User: The site on this target, a YCII-related domain-containing protein, mixes hydrophobic helix surface with a tyrosine, charged side chains and a neighbouring loop. How can an 83-residue minibinder cover the greasy parts while satisfying the polar groups among them?

The target is: MKFLLILQGDDTGRGEPYADLSRDVFEHTAHEAGELVGGELLADPELAVTVPGRVRATPIDAYYLIDVETPARAIELAYLLPDTRTPGRSVEIRAVMRTTAFDL

The starting binder is: GLLRFTVEAKGREYEFTVDVDPGGAFVADEDKVAISLLRSYDLGDDYRLYSFDVRINGERYLLFVFARKKDNKVLDVNLFELR

Advisor: The starting binder lays a sheet against the helices. Its L49, L62, F64 and F80 cover target A72, I75 and Y79, while its R39, Y41 and S51 make polar contacts with target E76. All structures and changes in binding here are computed, not measured. Each variant mutates the incumbent, the best binder so far, and is compared with it.

User: What does A25→K/F64→K do?

Advisor: It ranks far lower, with no reliable placement on the target. On strand 6, F64 lay against target I75, E76 and Y79, whereas A25 on strand 3 had no lasting contact. Burying a charge at 64 is the likely problem, though neither mutation is tested alone.

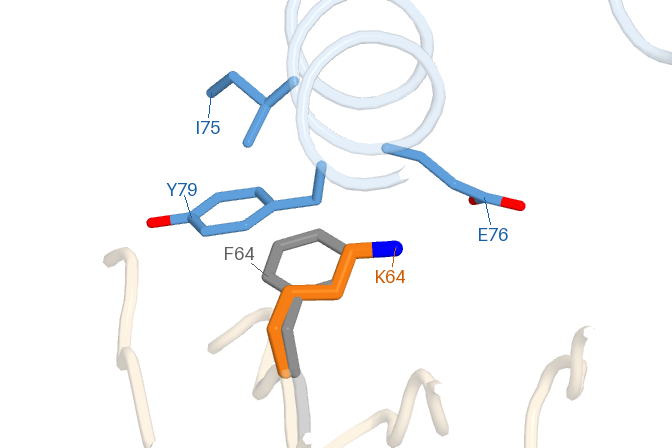
F64→K beside target I75, E76 and Y79, with the old side chain gray, the new one orange and target residues blue. Here and below, any dashes link polar atoms that lie close in one sampled model; the description keeps to bonds found in a majority of the models.

User: And A34→I/F64→I/N78→D?

Advisor: This variant ranks higher and becomes the incumbent. On strand 7, D78 keeps asparagine's contact with target Y79 and adds a hydrogen bond, plausibly because a carboxylate suits the tyrosine hydroxyl. I64 retains target Y79 but leaves I75 and E76, while binder L62 reaches target I75 and binder L82 reaches target A72. Position 34 stays outside the interface. No single mutation can take the credit.

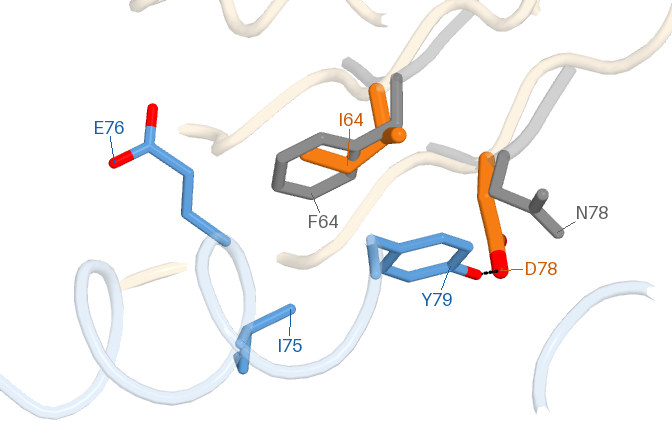
F64→I/N78→D with target I75, E76 and Y79.

User: How about L49→V/F80→V?

Advisor: Predicted binding is about the same, so the incumbent stays. Shortening 49 on strand 5 loses target Y79, but V80 on strand 7 still touches target I75 and Y79. A large ring at 80 seems dispensable.

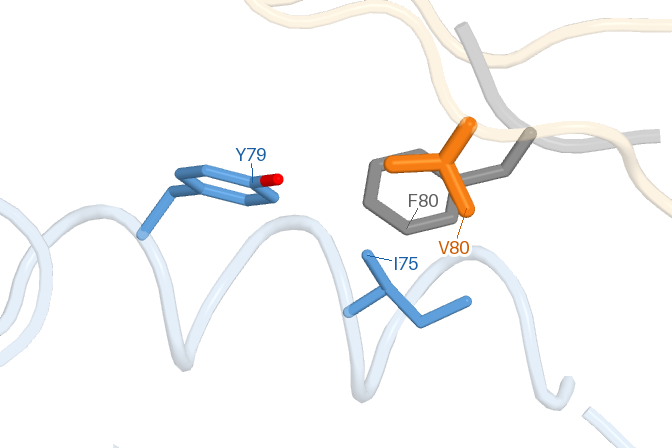
F80→V with target I75 and Y79.

User: What happens with Y41→W/I64→N/F66→W?

Advisor: It ranks far lower, and its bound arrangement is uncertain. Y41 on strand 4 had touched target T29, E76 and L80 and hydrogen-bonded to target R73. On strand 6, I64 covered target Y79, and F66 met target Y18 and R85. Oversized rings or a polar group at 64 could be responsible.

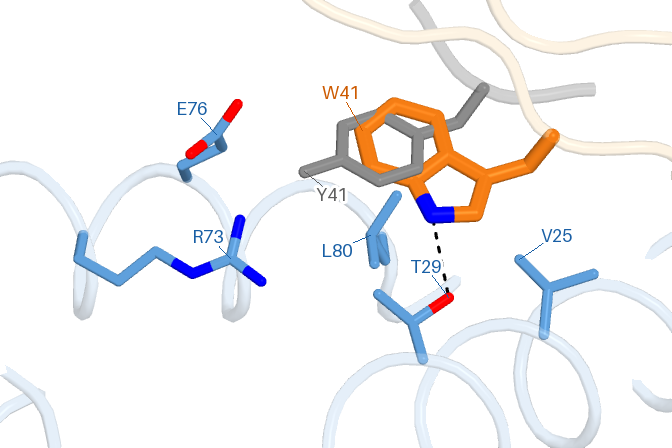
Y41→W with target V25, T29, R73, E76 and L80.

User: Y47→F/L75→V/D78→Y?

Advisor: The modelled interaction gets weaker. Position 47 on strand 5 lets go of target Y18 and L21, and 75 on strand 7 also loses target Y18. Y78 still touches target Y79, but without aspartate's hydrogen bond. Both the uncovered loop and the missing bond may matter.

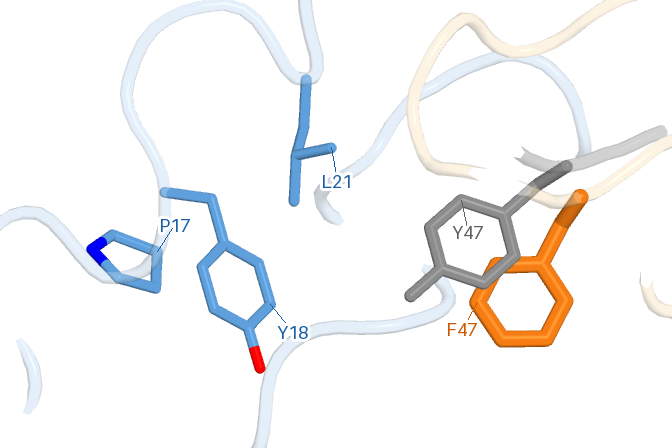
Y47→F with target P17, Y18 and L21.

User: What about S51→N/L82→F?

Advisor: It is predicted to bind much more weakly. In a binder loop, F82 adds target I75 to its contact with target A72. On strand 5, however, N51 loses serine's hydrogen bond to target E76, and binder Y41 stops touching that glutamate. The longer amide may fit poorly there.

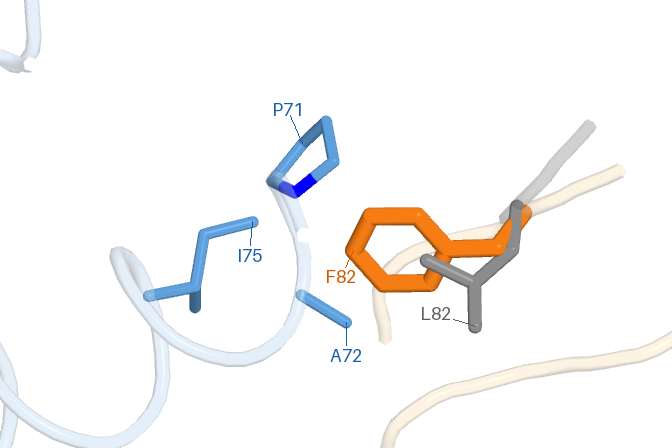
L82→F with target P71, A72 and I75.

User: And F80→H?

Advisor: It is predicted to bind more tightly and is carried forward. Histidine preserves the ring's contacts with target I75 and Y79 and adds a hydrogen bond to that tyrosine. Target E76 also gains a hydrogen bond from binder Y41 and contact with binder L62. This lone mutation earns the credit, probably because imidazole offers both a flat surface and a polar partner.

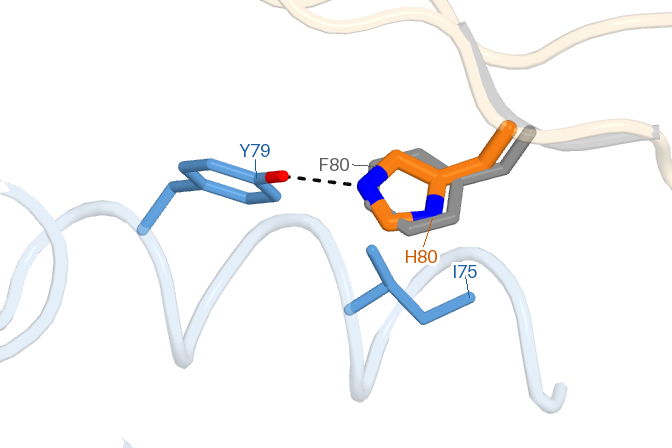
F80→H with target I75 and Y79.

User: What comes of L43→G/S51→A/H80→L?

Advisor: The variant ranks far lower, and no dependable complex emerges. It removes the loop side chain at 43 that touched target V25, along with the groups at 51 and 80 that hydrogen-bonded to target E76 and Y79. Any of these losses could contribute.

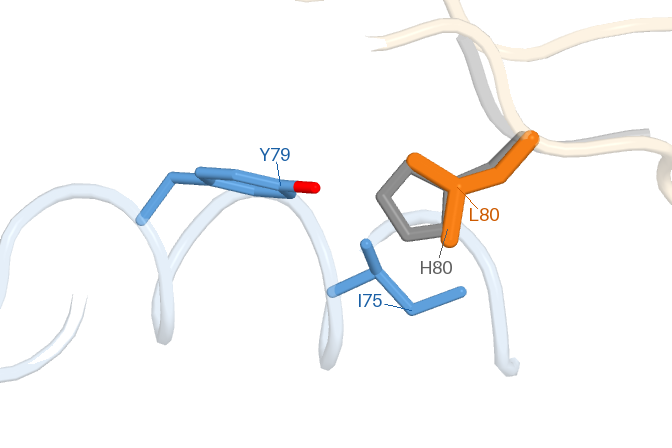
H80→L with target I75 and Y79.

User: L43→W/L49→Q/L62→W?

Advisor: The modelled interaction gets much weaker. W43 spreads beyond target V25 to L21, L80, L81 and P82, and Q49 adds hydrogen bonds to target R85 and the Y79 backbone. On strand 6, W62 keeps target A72 but gives up I75 and E76. The contacts, mostly gains, do not readily explain so large a drop.

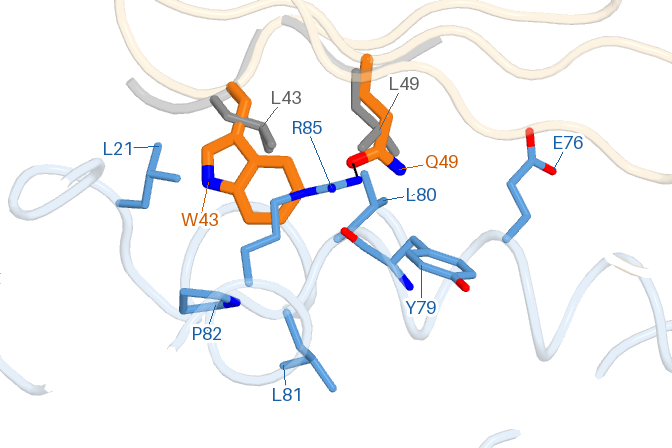
L43→W/L49→Q with target L21, Y79, L80, L81, P82 and R85.

User: How does F26→I/L38→K fare?

Advisor: It ranks about level and is not kept. Position 26 on strand 3 remains away from the target. On strand 4, K38 forms a new salt bridge with target E76, while binder R39 stops resting against that residue, so the effects may cancel.

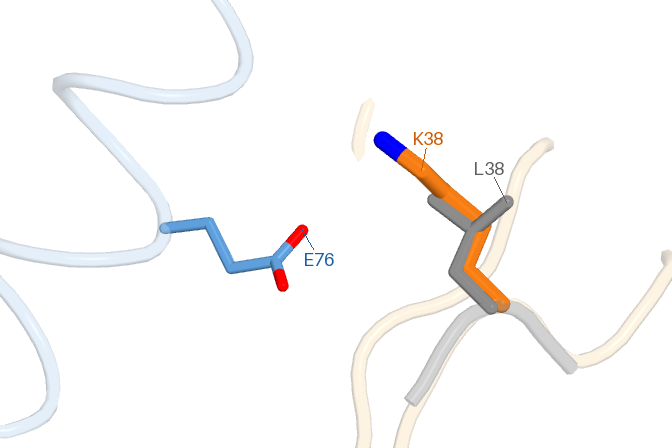
L38→K with target E76.

User: And G1→H?

Advisor: Predicted binding is essentially unchanged, and the incumbent stands. Neither residue at this terminal loop position holds a contact with the target.

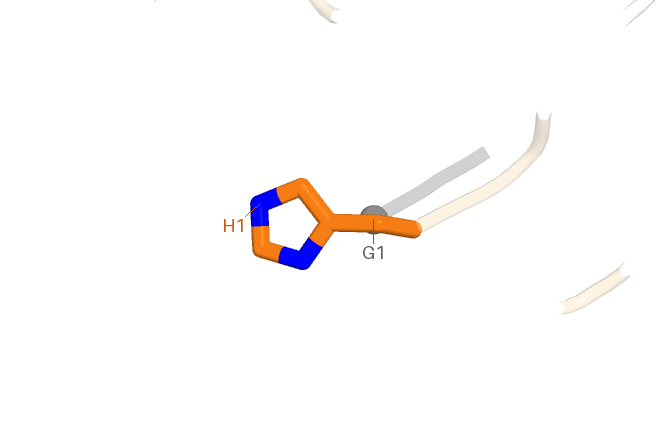
G1→H, with no target residue near enough to draw.

User: What about L43→F/Y47→W/L49→F?

Advisor: It is predicted to bind far more weakly. All three positions keep their partners, with F43 adding target L21 and L80 and F49 adding target R85. Binder Y41 loses its hydrogen bond to target E76. Crowding by larger rings is possible, but the contacts leave the size of the loss unexplained.

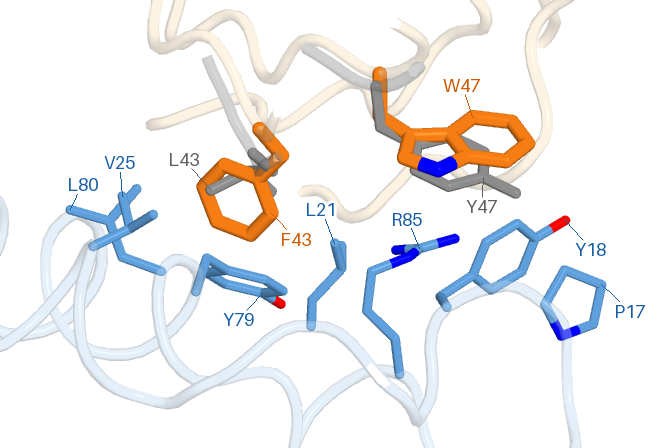
L43→F/Y47→W with target Y18, L21, V25 and L80.

User: G23→N/L38→K/R83→N?

Advisor: The ranking holds about steady, so these are not adopted. Loop positions 23 and 83 stay off the target. K38 again pairs with target E76 as binder R39 loses its packing there, suggesting that another positive charge adds little.

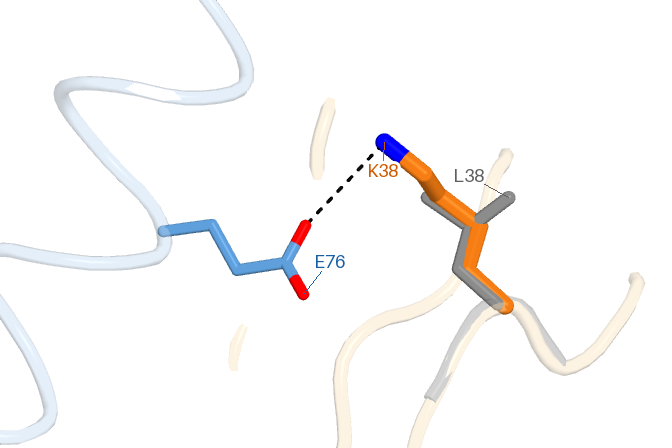
L38→K beside target E76.

User: What does D46→Y/Y47→V do?

Advisor: The modelled interaction gets stronger, making this the incumbent. Loop position 46, previously unengaged, now lays a tyrosine against target D20, and the smaller V47 meets target P17 and Y18 instead of Y18 and L21. The backbone of binder D45 hydrogen-bonds to target D20, and binder L43 moves from target V25 to L21 and L80. Removing a negative charge near that aspartate may help, as may a closer fit between the loops.

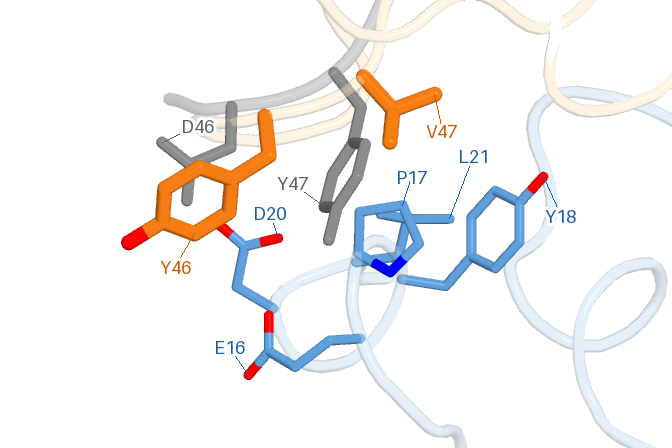
D46→Y/Y47→V with target E16, P17, Y18, D20 and L21.

User: And F66→Q/H80→A?

Advisor: That ranks far lower. F66 covered target Y79 and R85, whereas glutamine only grazes the arginine. A80 keeps target I75 but loses both packing and hydrogen bonding with target Y79. Uncovering that tyrosine is a likely cost.

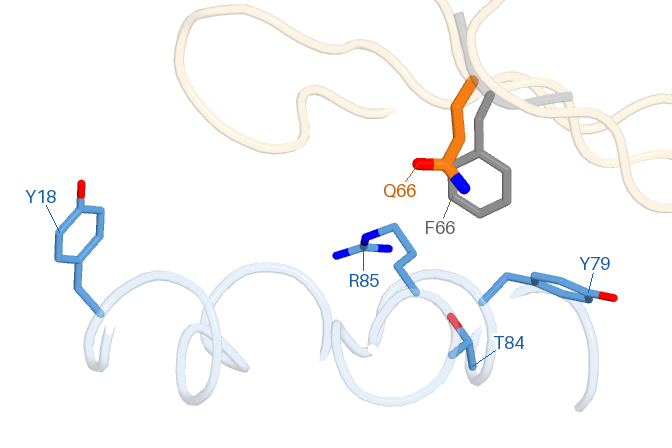
F66→Q with target Y18, Y79, T84 and R85.

User: How about R39→Y/L62→W/L82→Y?

Advisor: Predicted binding is much weaker. On strand 4, Y39 removes a repulsion from target R73 but also the salt bridge to target E76, from which binder S51 disengages too. W62 keeps leucine's partners, while Y82 leaves target A72. Poorer pairing of the glutamate may explain the fall.

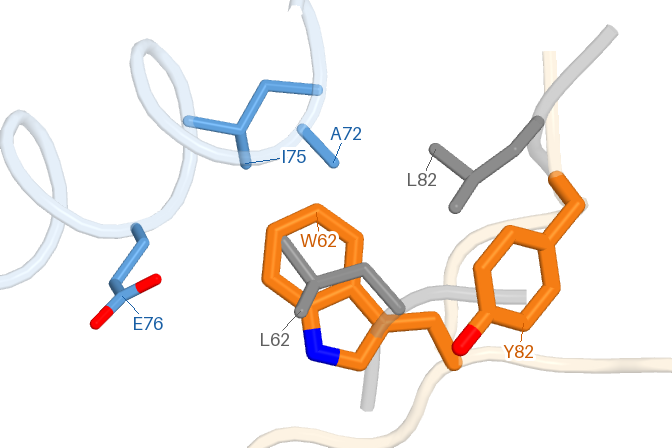
L62→W/L82→Y with target A72, I75 and E76.

User: V47→Y/I64→V/H80→F?

Advisor: This one ranks lower. Y47 trades target P17 for L21, V64 still touches target Y79, and F80 keeps histidine's packing without its hydrogen bond. That agrees with the earlier preference for H80, though the other mutations may share the cost.

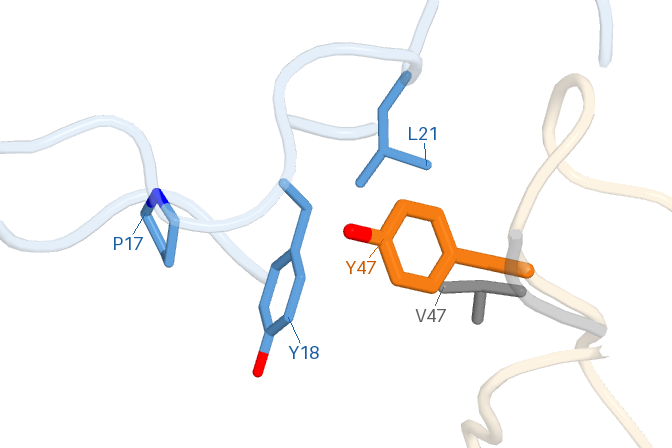
V47→Y with target P17, Y18 and L21.

User: What happens with I64→V/F66→L/D76→Y?

Advisor: The modelled interaction becomes far weaker. V64 stays on target Y79, but L66 leaves it and only brushes target Y18 and R85. On strand 7, Y76 exchanges a salt bridge with target R85 for packing against it and a hydrogen bond to the target T84 backbone. These gains apparently fail to offset the losses.

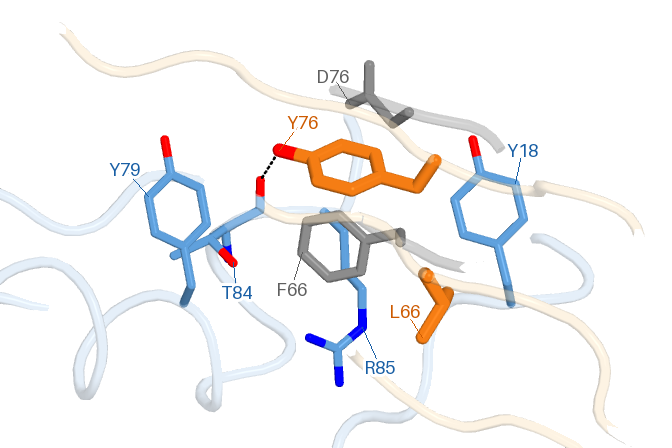
F66→L/D76→Y with target Y18, Y79, T84 and R85.

User: And S51→K?

Advisor: It is predicted to bind much more weakly. Lysine replaces serine's hydrogen bond to target E76 with a salt bridge, but binder R39 no longer lies against that glutamate and binder L62 loses target A72. The position probably lacks room for a long side chain, even one of complementary charge.

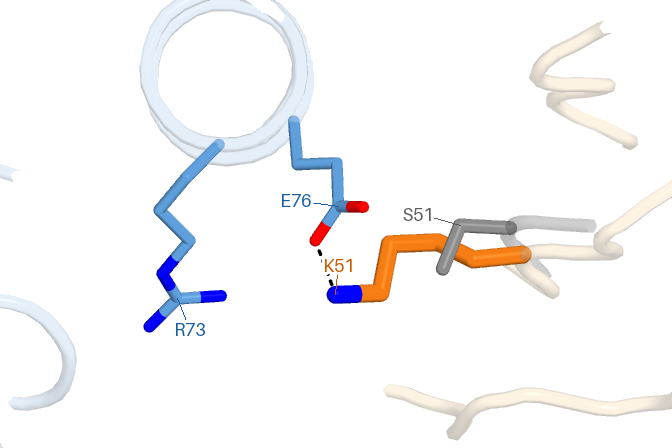
S51→K with target R73 and E76.

User: Which design is best overall?

Advisor: The incumbent carrying A34→I/D46→Y/Y47→V/F64→I/N78→D/F80→H ranks far higher than the start, and its interface is confidently predicted.

Its sequence is: GLLRFTVEAKGREYEFTVDVDPGGAFVADEDKVIISLLRSYDLGDYVRLYSFDVRINGERYLLIVFARKKDNKVLDVDLHELR

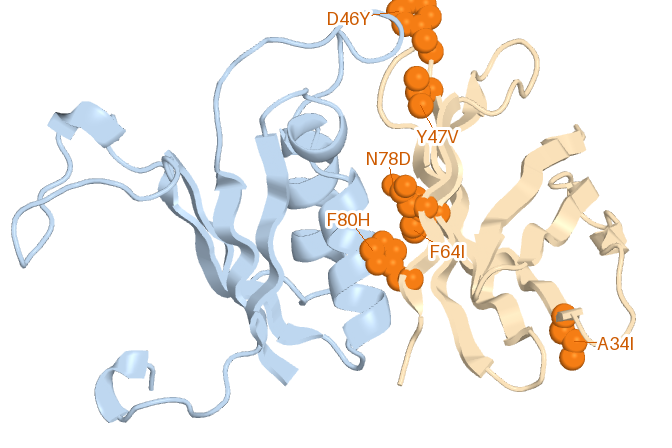
The final complex, with the target pale blue, the binder pale orange and side chains that differ from the start as orange spheres.

User: So what does this target want from a binder?

Advisor: The predictions favor surrounding target Y79 with hydrophobic side chains, binder L49, I64 and F66, and with hydrogen-bond partners, binder D78 and H80. Only for H80 is a benefit isolated. At target E76 they favor a small hydroxyl at binder 51, supported by R39 and Y41. Binder D76 and D78 pair with target R85, leucines at 62 and 82 cover the patch around target A72, and binder L43, Y46, V47 and L75 fit the target loop from P17 to L21.

The predictions argue most directly against lysine at binder 51. With less certainty, since the mutations come in groups, they disfavor polar residues at 64, replacing F66, and large aromatics at 43, 62 or 82. They favor side chains sized to their space, with polar groups placed to meet a partner, over extra bulk or charge.